The surface this binder covers is mostly helical, with a strip of hydrophobic side chains flanked by charged ones and an acidic loop nearby. It belongs to a PCI domain-containing protein from Candidatus Lokiarchaeota archaeon, and the binder is a nanobody. Structures and outcomes alike were computed, not measured, with each mutation's effect inferred from a predicted complex.

Target: MILKLKQSEKNRVLIKRTILELGTKYPRIEMKEIAEKCGELPDLIIDVLQKMIKNEEIYAAYFKTSQTVAFNQQANINEIDLLMERYNDWETTRLKKK

Starting nanobody: QVQLVETGGGLVQAGGSLRLSCAASGNISSVRIYGWFRQAPGKQRELVAAINSIDISRYADSVKGRFTISRDNTKGSVYLQMNSLKPEDTAVYYCAAILRIGGRLEPAYWGRGTQVTVSS

Structure prediction before any mutation:
């Protein structure tokens, strides 16, 4: 859905940055704390968050009943560990091919 | 599109230190992981350090305790502090931007590399 105001596109970028920043600090955070940090309405924040989760931009879940975001820190750890294992002793020709 | 430029390489004596910098520009919000790879002559390119968007870092066993990867989210800069350098660390060092492509993380963009030479 195309937003009517160009300002809401800038607000979505700020929301995304805020979510990623808070995910570095907390395994779980309330929606109201995200809203306070970025100055945006919860409905817009939830929309941005759900799209980030759907697009696999972050490993997190939103719990509507408690209005909290849980960041899956173990999934982020597993991802970087798998990357290290895959490329630590890279012997395939894929990196040599252009 | 992500552009990566490495700086900070050079010649250093064994036991010395170097700090590599990588300036990332373009669509950097899409980068999931930044990595430092290295390639010595006649060897395969290997990932020696990586850092993700929530500042979790990992290292190859050969550099653990000696190298530190870090980044500055506001500038799109990635750094590699290399301490206690050994002749075996001699290589071209590449900064890489790792994106999710087709459900898998792949190093999609590479810098041109910076030479690190450690003399005994």

Numbering is sequential along each chain. Mutations always belong to the binder, and the residues they touch belong to the target. Each design was built on the best so far, the incumbent.

The first design combined I54L, R58H and R100L. In CDR2, Ile54 lay against the target's Gly23, Thr24 and Asn76, while Arg58 touched Ile80 and Met84 and paired with Asp81. In CDR3, Arg100 paired with Glu56 and Glu79 and hydrogen-bonded to Tyr59. Together, the mutations impaired predicted binding. No reliable pose emerged, perhaps because an acidic surface had lost its positive partners.

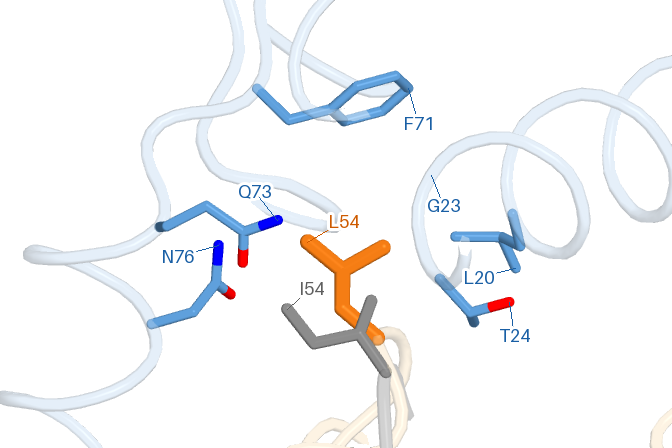
I54L near the target's Gly23, Thr24 and Asn76, with the old side chain gray, the new one orange and target residues blue. Each close-up shows one of several predicted models, with close polar atoms joined by dashes; the discussion ignores those that don't recur across predictions.

Next came I54F with R104L, replacing a CDR3 arginine that sat near the target's like-charged Arg86. Predicted binding afterward was about the same. Phe54 additionally reached Leu20, Ile58 and Phe71, and Leu104 made no lasting contact. The site apparently had room for a ring.

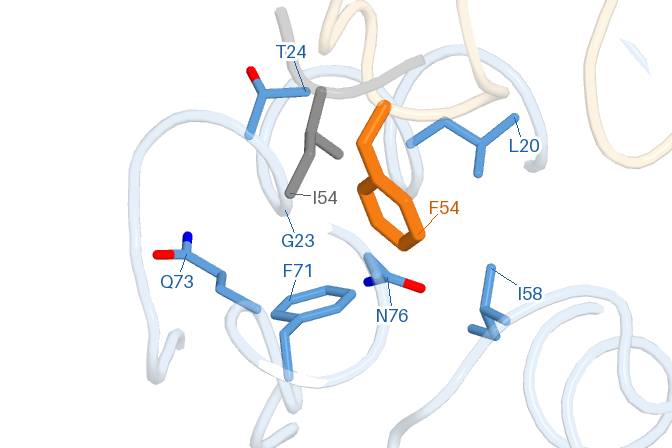
I54F among the target's Leu20, Ile58 and Phe71.

I54F was then joined by I56R and L105F. The binder's Ile56 rested on Ile77, and its Leu105 lay on Glu79 and Leu83, with a backbone hydrogen bond to Arg86. The nanobody became a far weaker predicted binder, without a dependable pose. Since Phe54 had been tolerated, suspicion fell on the other mutations, including a charge placed against hydrophobic Ile77.

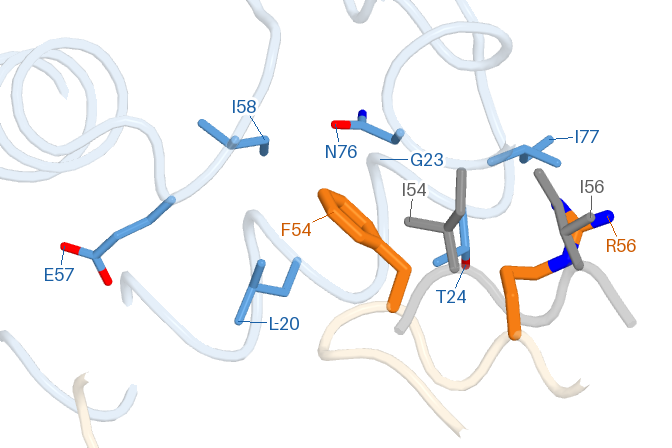
I54F and I56R by the target's Thr24 and Ile77.

I56W and R100K changed the residues facing Ile77 and the acidic pair Glu56 and Glu79, respectively. The model suggested that affinity stayed roughly where it was. Trp56 touched Ile77 and Thr24, and Lys100 kept only the Glu79 salt bridge. Preserving hydrophobicity and charge may have sufficed.

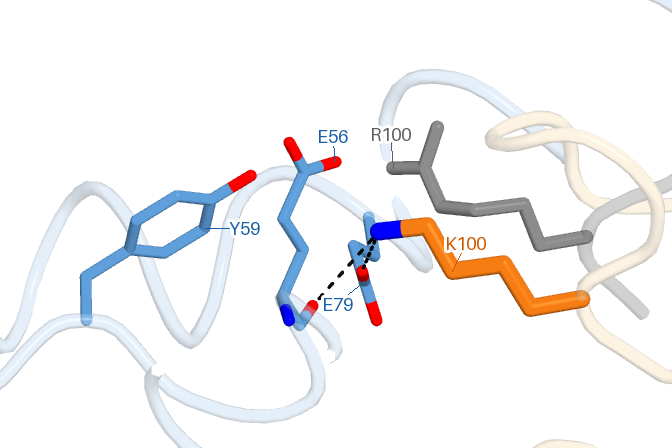
R100K with the target's Glu56, Tyr59 and Glu79.

I98D replaced a CDR3 isoleucine resting on Leu83. It left the modelled grip essentially unchanged. Asp98 made no stable contact, but the binder's Leu99 and Ile101 now met Leu83, possibly compensating.

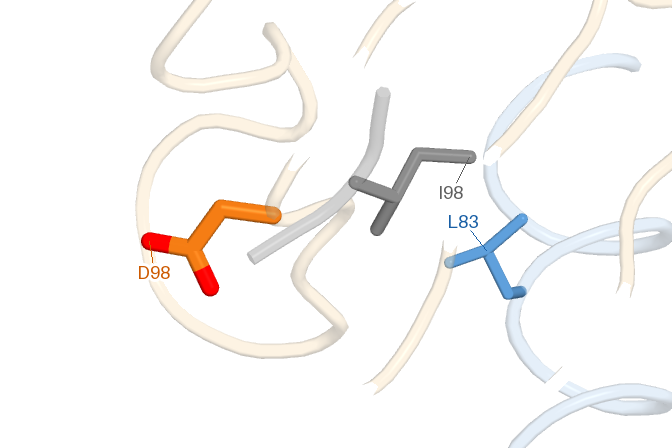
I98D beside the target's Leu83.

L105Y altered the leucine lying on Glu79 and Leu83. It had little effect on predicted binding. Tyr105 lost Leu83, kept Glu79 and the backbone bond, and hydrogen-bonded to Tyr59, while the binder's Arg100 lost its bonds to Tyr59 and Glu79. Gains and losses seemingly cancelled.

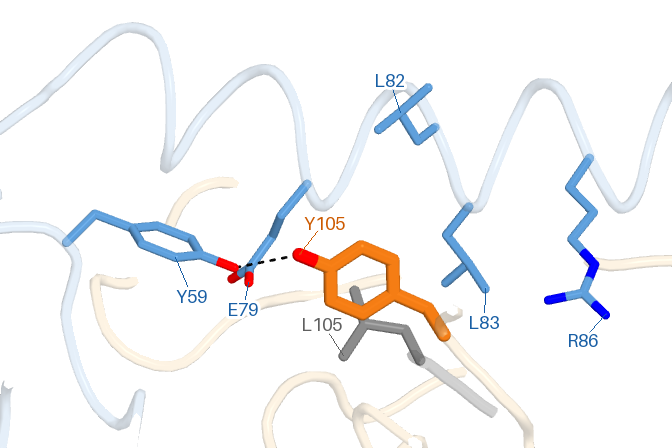
L105Y with the target's Tyr59, Glu79 and Arg86.

The next design carried S29T, N52T and I56F. Ser29 in CDR1 had no regular partner, Asn52 grazed Asn76 and Ile80, and Ile56 touched Ile77. Predicted binding was stronger, and this became the incumbent. Thr29 brushed Lys16 and Glu57, Thr52 settled onto Ile80, and Phe56 spread across Gln73, Asn76 and Ile77. Fuller coverage of the helix probably helped, though no single mutation could be credited.

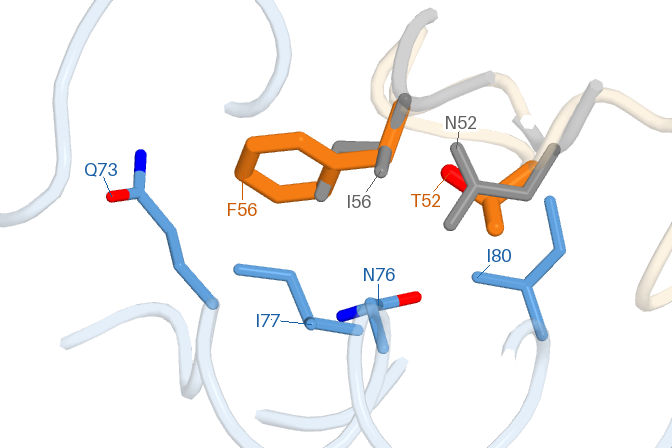
I56F and N52T along the target's Gln73, Asn76, Ile77 and Ile80.

L105Q replaced a leucine that now touched Glu79 and kept its backbone bond to Arg86. The result was a weaker predicted binder. Gln105 retained both contacts and even hydrogen-bonded to Glu79, but the binder's Ile33 lost Ile80. An exposed hydrogen bond may have been poor payment for lost nonpolar bulk.

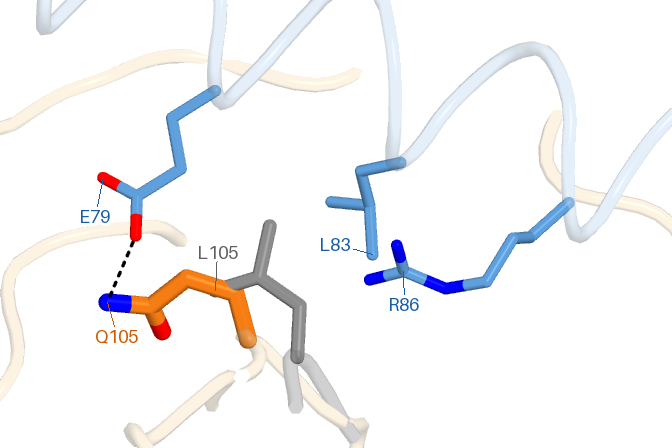
L105Q near the target's Glu79, Leu83 and Arg86.

S53H and L105E changed that same leucine and a CDR2 serine that skimmed Thr24 and Glu57. The model put affinity far lower and found no convincing pose. Glu105 might have repelled the target's Glu79, although His53 could also have contributed.

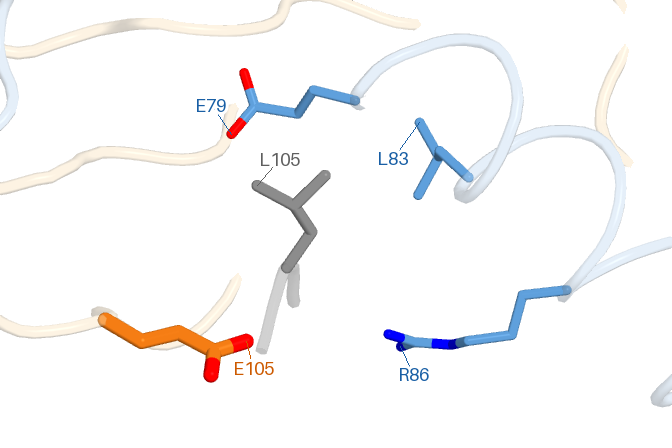
L105E laid onto the earlier design's pose, by the target's Glu79 and Arg86.

R32G, I54P and L105V followed. Arg32 in CDR1 paired with Glu79 and bonded to the backbone of Glu56 and Glu57; Ile54 touched Gly23, Thr24, Gln73 and Asn76; Leu105 lay on Glu79. Grafting these onto the incumbent greatly loosened its predicted grip. The pose became uncertain, plausibly because glycine erased the arginine's bonds and proline constrained CDR2.

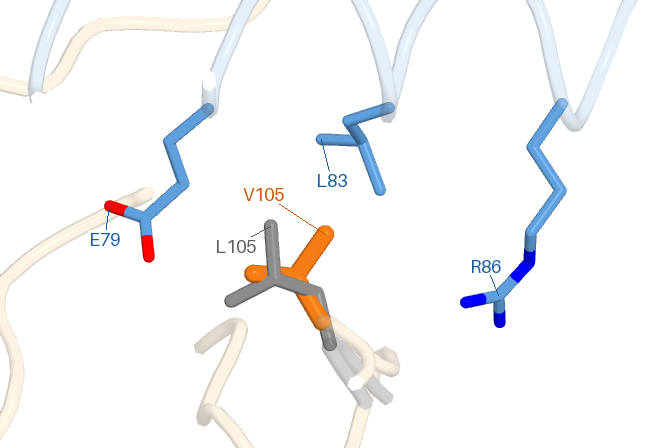
L105V laid onto the earlier design's pose, by the target's Glu79 and Leu83.

S53N alone changed the serine skimming Thr24 and Glu57. It greatly improved predicted binding and was carried forward. Asn53 packed against Leu20 and hydrogen-bonded to the backbone of Glu57, while the binder's Arg104 moved off Arg86. The longer amide probably reached a partner that serine could not engage well.

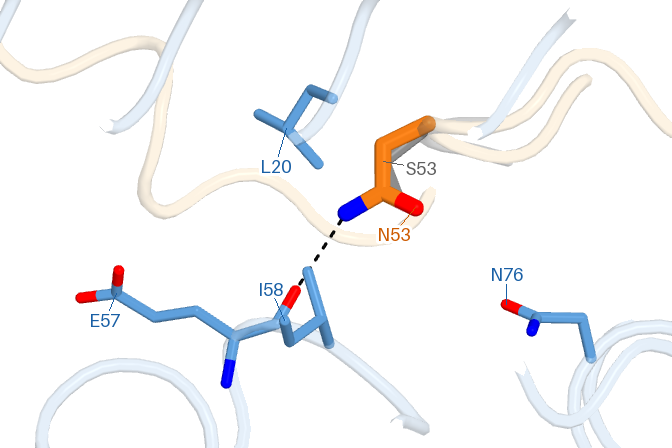
S53N with the target's Leu20 and Glu57.

Then came R32D, I54L and G103H. Arg32 held Glu79 and the Glu56 backbone and lay against Ile58 and Tyr59; Ile54 touched Gly23, Thr24 and Asn76; Gly103 grazed Glu56. Predicted binding was far weaker, with no trustworthy pose. Reversing a charge amid the target's glutamates was the likeliest cause, though it was not isolated.

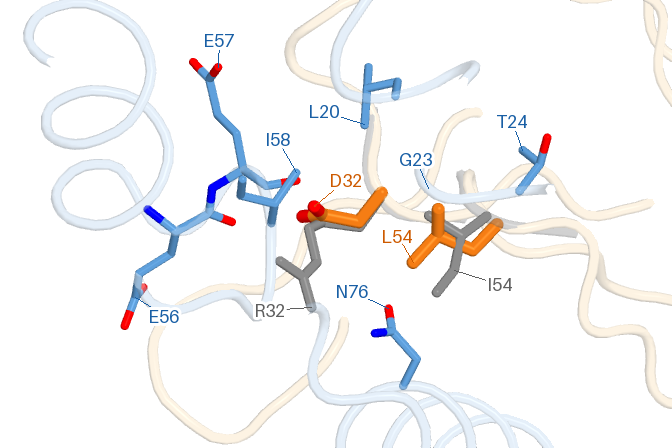
R32D and I54L laid onto the earlier design's pose, near the target's Thr24, Glu56 and Glu57.

T29S restored serine where threonine now leaned on Lys16. The nanobody became a weaker predicted binder. Ser29 only brushed Lys16 and Glu57, and the binder's Thr74 lost a backbone hydrogen bond to Arg17. Threonine's methyl group seemingly helped seat this edge.

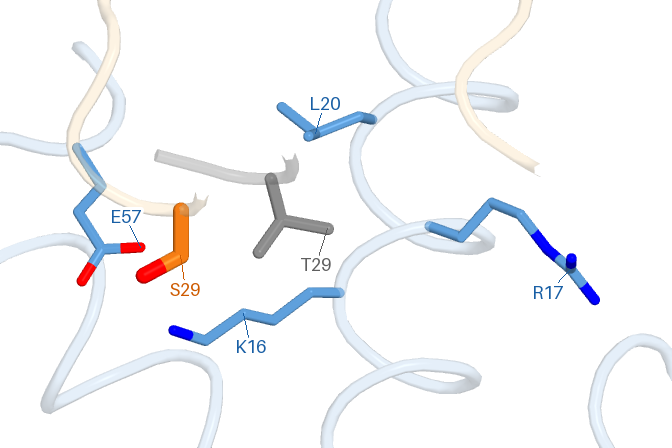
T29S near the target's Lys16, Arg17 and Glu57.

S30A and L105Q changed a serine grazing Glu57 and the leucine, by now back on both Glu79 and Leu83. Modelled affinity was lower than before. Ala30 had no consistent contact, while Gln105 merely brushed Glu79, Leu83 and Trp90 and lost the bond to Arg86. This fitted glutamine's earlier cost.

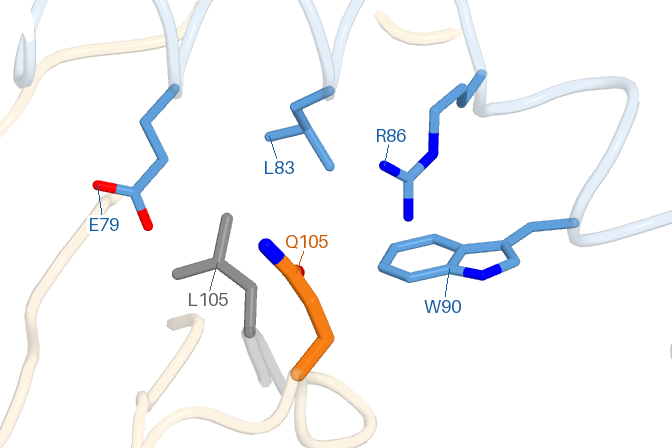
L105Q with the target's Glu79, Leu83, Arg86 and Trp90.

F56P, R100K and E106R came together. Phe56 covered Gln73, Asn76 and Ile77; Arg100 held Glu56, Glu79 and Tyr59; Glu106 had no persistent partner. The predicted grip loosened sharply. Pro56 touched only Ile77, Lys100 kept the salt bridges but lost Tyr59, and Arg106 found no partner. With lysine tolerated earlier, lost coverage at position 56 was a reasonable suspect.

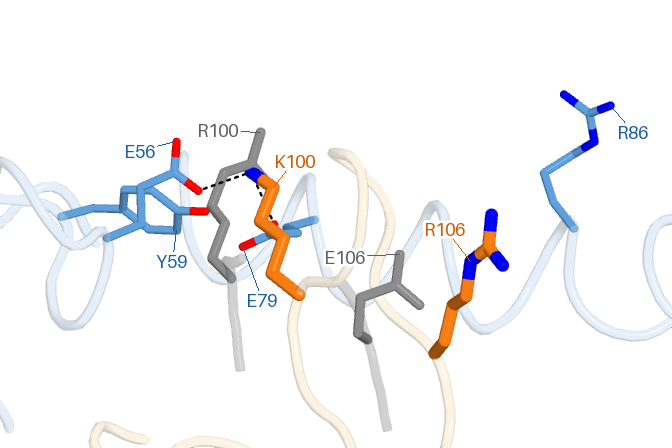
R100K and E106R by the target's Glu56, Glu79 and Arg86.

N53S and P107G replaced the asparagine engaging Leu20 and Glu57 and a CDR3 proline resting on Tyr87. They severely impaired predicted binding, leaving no credible pose. Undoing S53N probably explained much of this, and glycine may also have made CDR3 floppier.

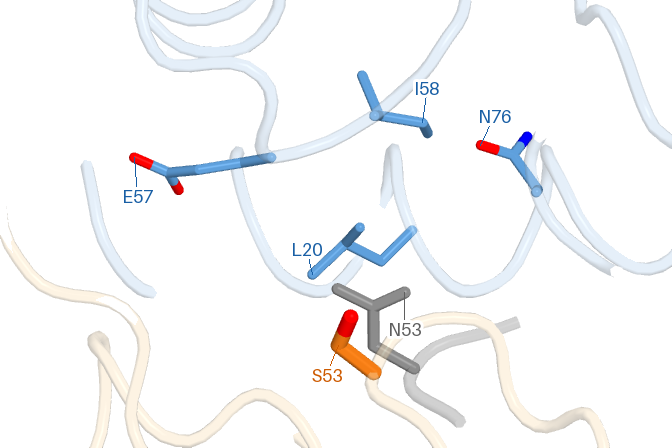
N53S near the target's Leu20 and Glu57.

I54L was paired with R104H, with Ile54 still on Gly23, Thr24 and Asn76, and Arg104 just grazing Arg86. Predicted binding was about the same. Leu54 traded Thr24 for Phe71, His104 made no steady contact, and the binder's Thr52 and Asn53 gained hydrogen bonds to Asn76. Losing the bond between the binder's Thr74 and Arg17 may have offset these.

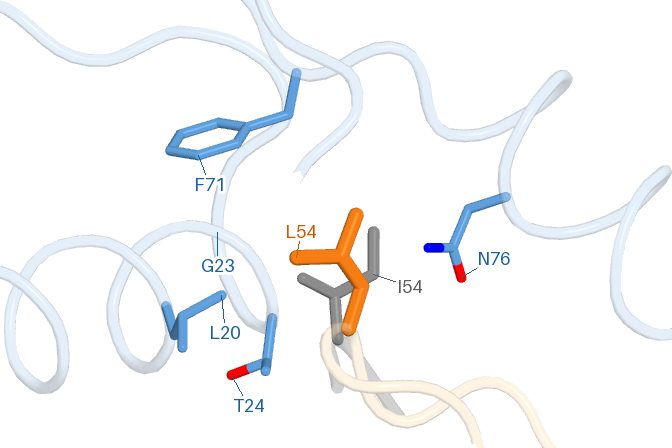
I54L with the target's Gly23, Phe71 and Asn76.

I54L was also combined with A108S, changing that same isoleucine and a CDR3 alanine with no regular contact. The nanobody became a tighter predicted binder and the new incumbent. Leu54 again reached Phe71, the same bonds to Asn76 formed, and Ser108 stayed off the target. The contacts did not clearly explain why this pairing fared better.

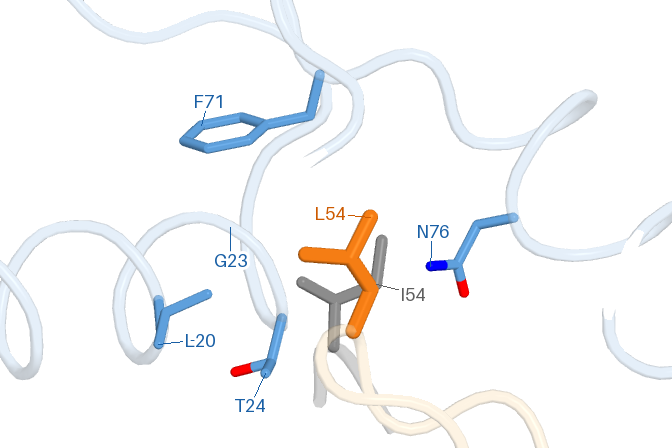
I54L among the target's Gly23, Thr24, Phe71 and Asn76.

That design was the best overall, carrying S29T, N52T, S53N, I54L, I56F and A108S. Its interface was confidently modelled, and its predicted binding was far stronger than the starting nanobody's.

Final nanobody: QVQLVETGGGLVQAGGSLRLSCAASGNITSVRIYGWFRQAPGKQRELVAAITNLDFSRYADSVKGRFTISRDNTKGSVYLQMNSLKPEDTAVYYCAAILRIGGRLEPSYWGRGTQVTVSS

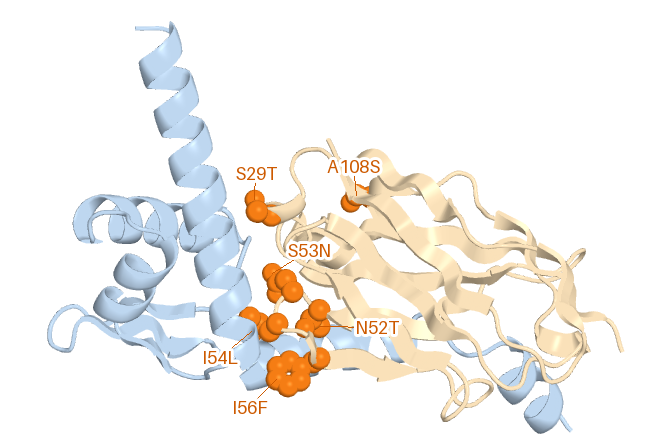
The final complex, with the target pale blue, the binder pale orange and side chains that differ from the start as orange spheres.

For this target, the predictions favored nonpolar cover over its Ile80, Leu83, Met84 and Tyr87, supplied by binder residues including Ile33, Phe37, Leu47, Leu105 and Pro107. They favored keeping positive side chains at binder positions 32, 58 and 100, facing the target's Glu56, Glu79 and Asp81. The clearest individual preferences were asparagine at binder position 53, reaching the Glu57 backbone, and threonine at 29, against Lys16. The best design also had threonine at 52, leucine at 54 and an aromatic ring at 56, all around the target's Asn76.

The predictions disfavored serine at binder positions 29 and 53 and glutamine at 105. With less certainty, since these came in combinations, they argued against acids at 32 or 105, stripping away the arginines that face acidic residues, and proline at 54 or 56.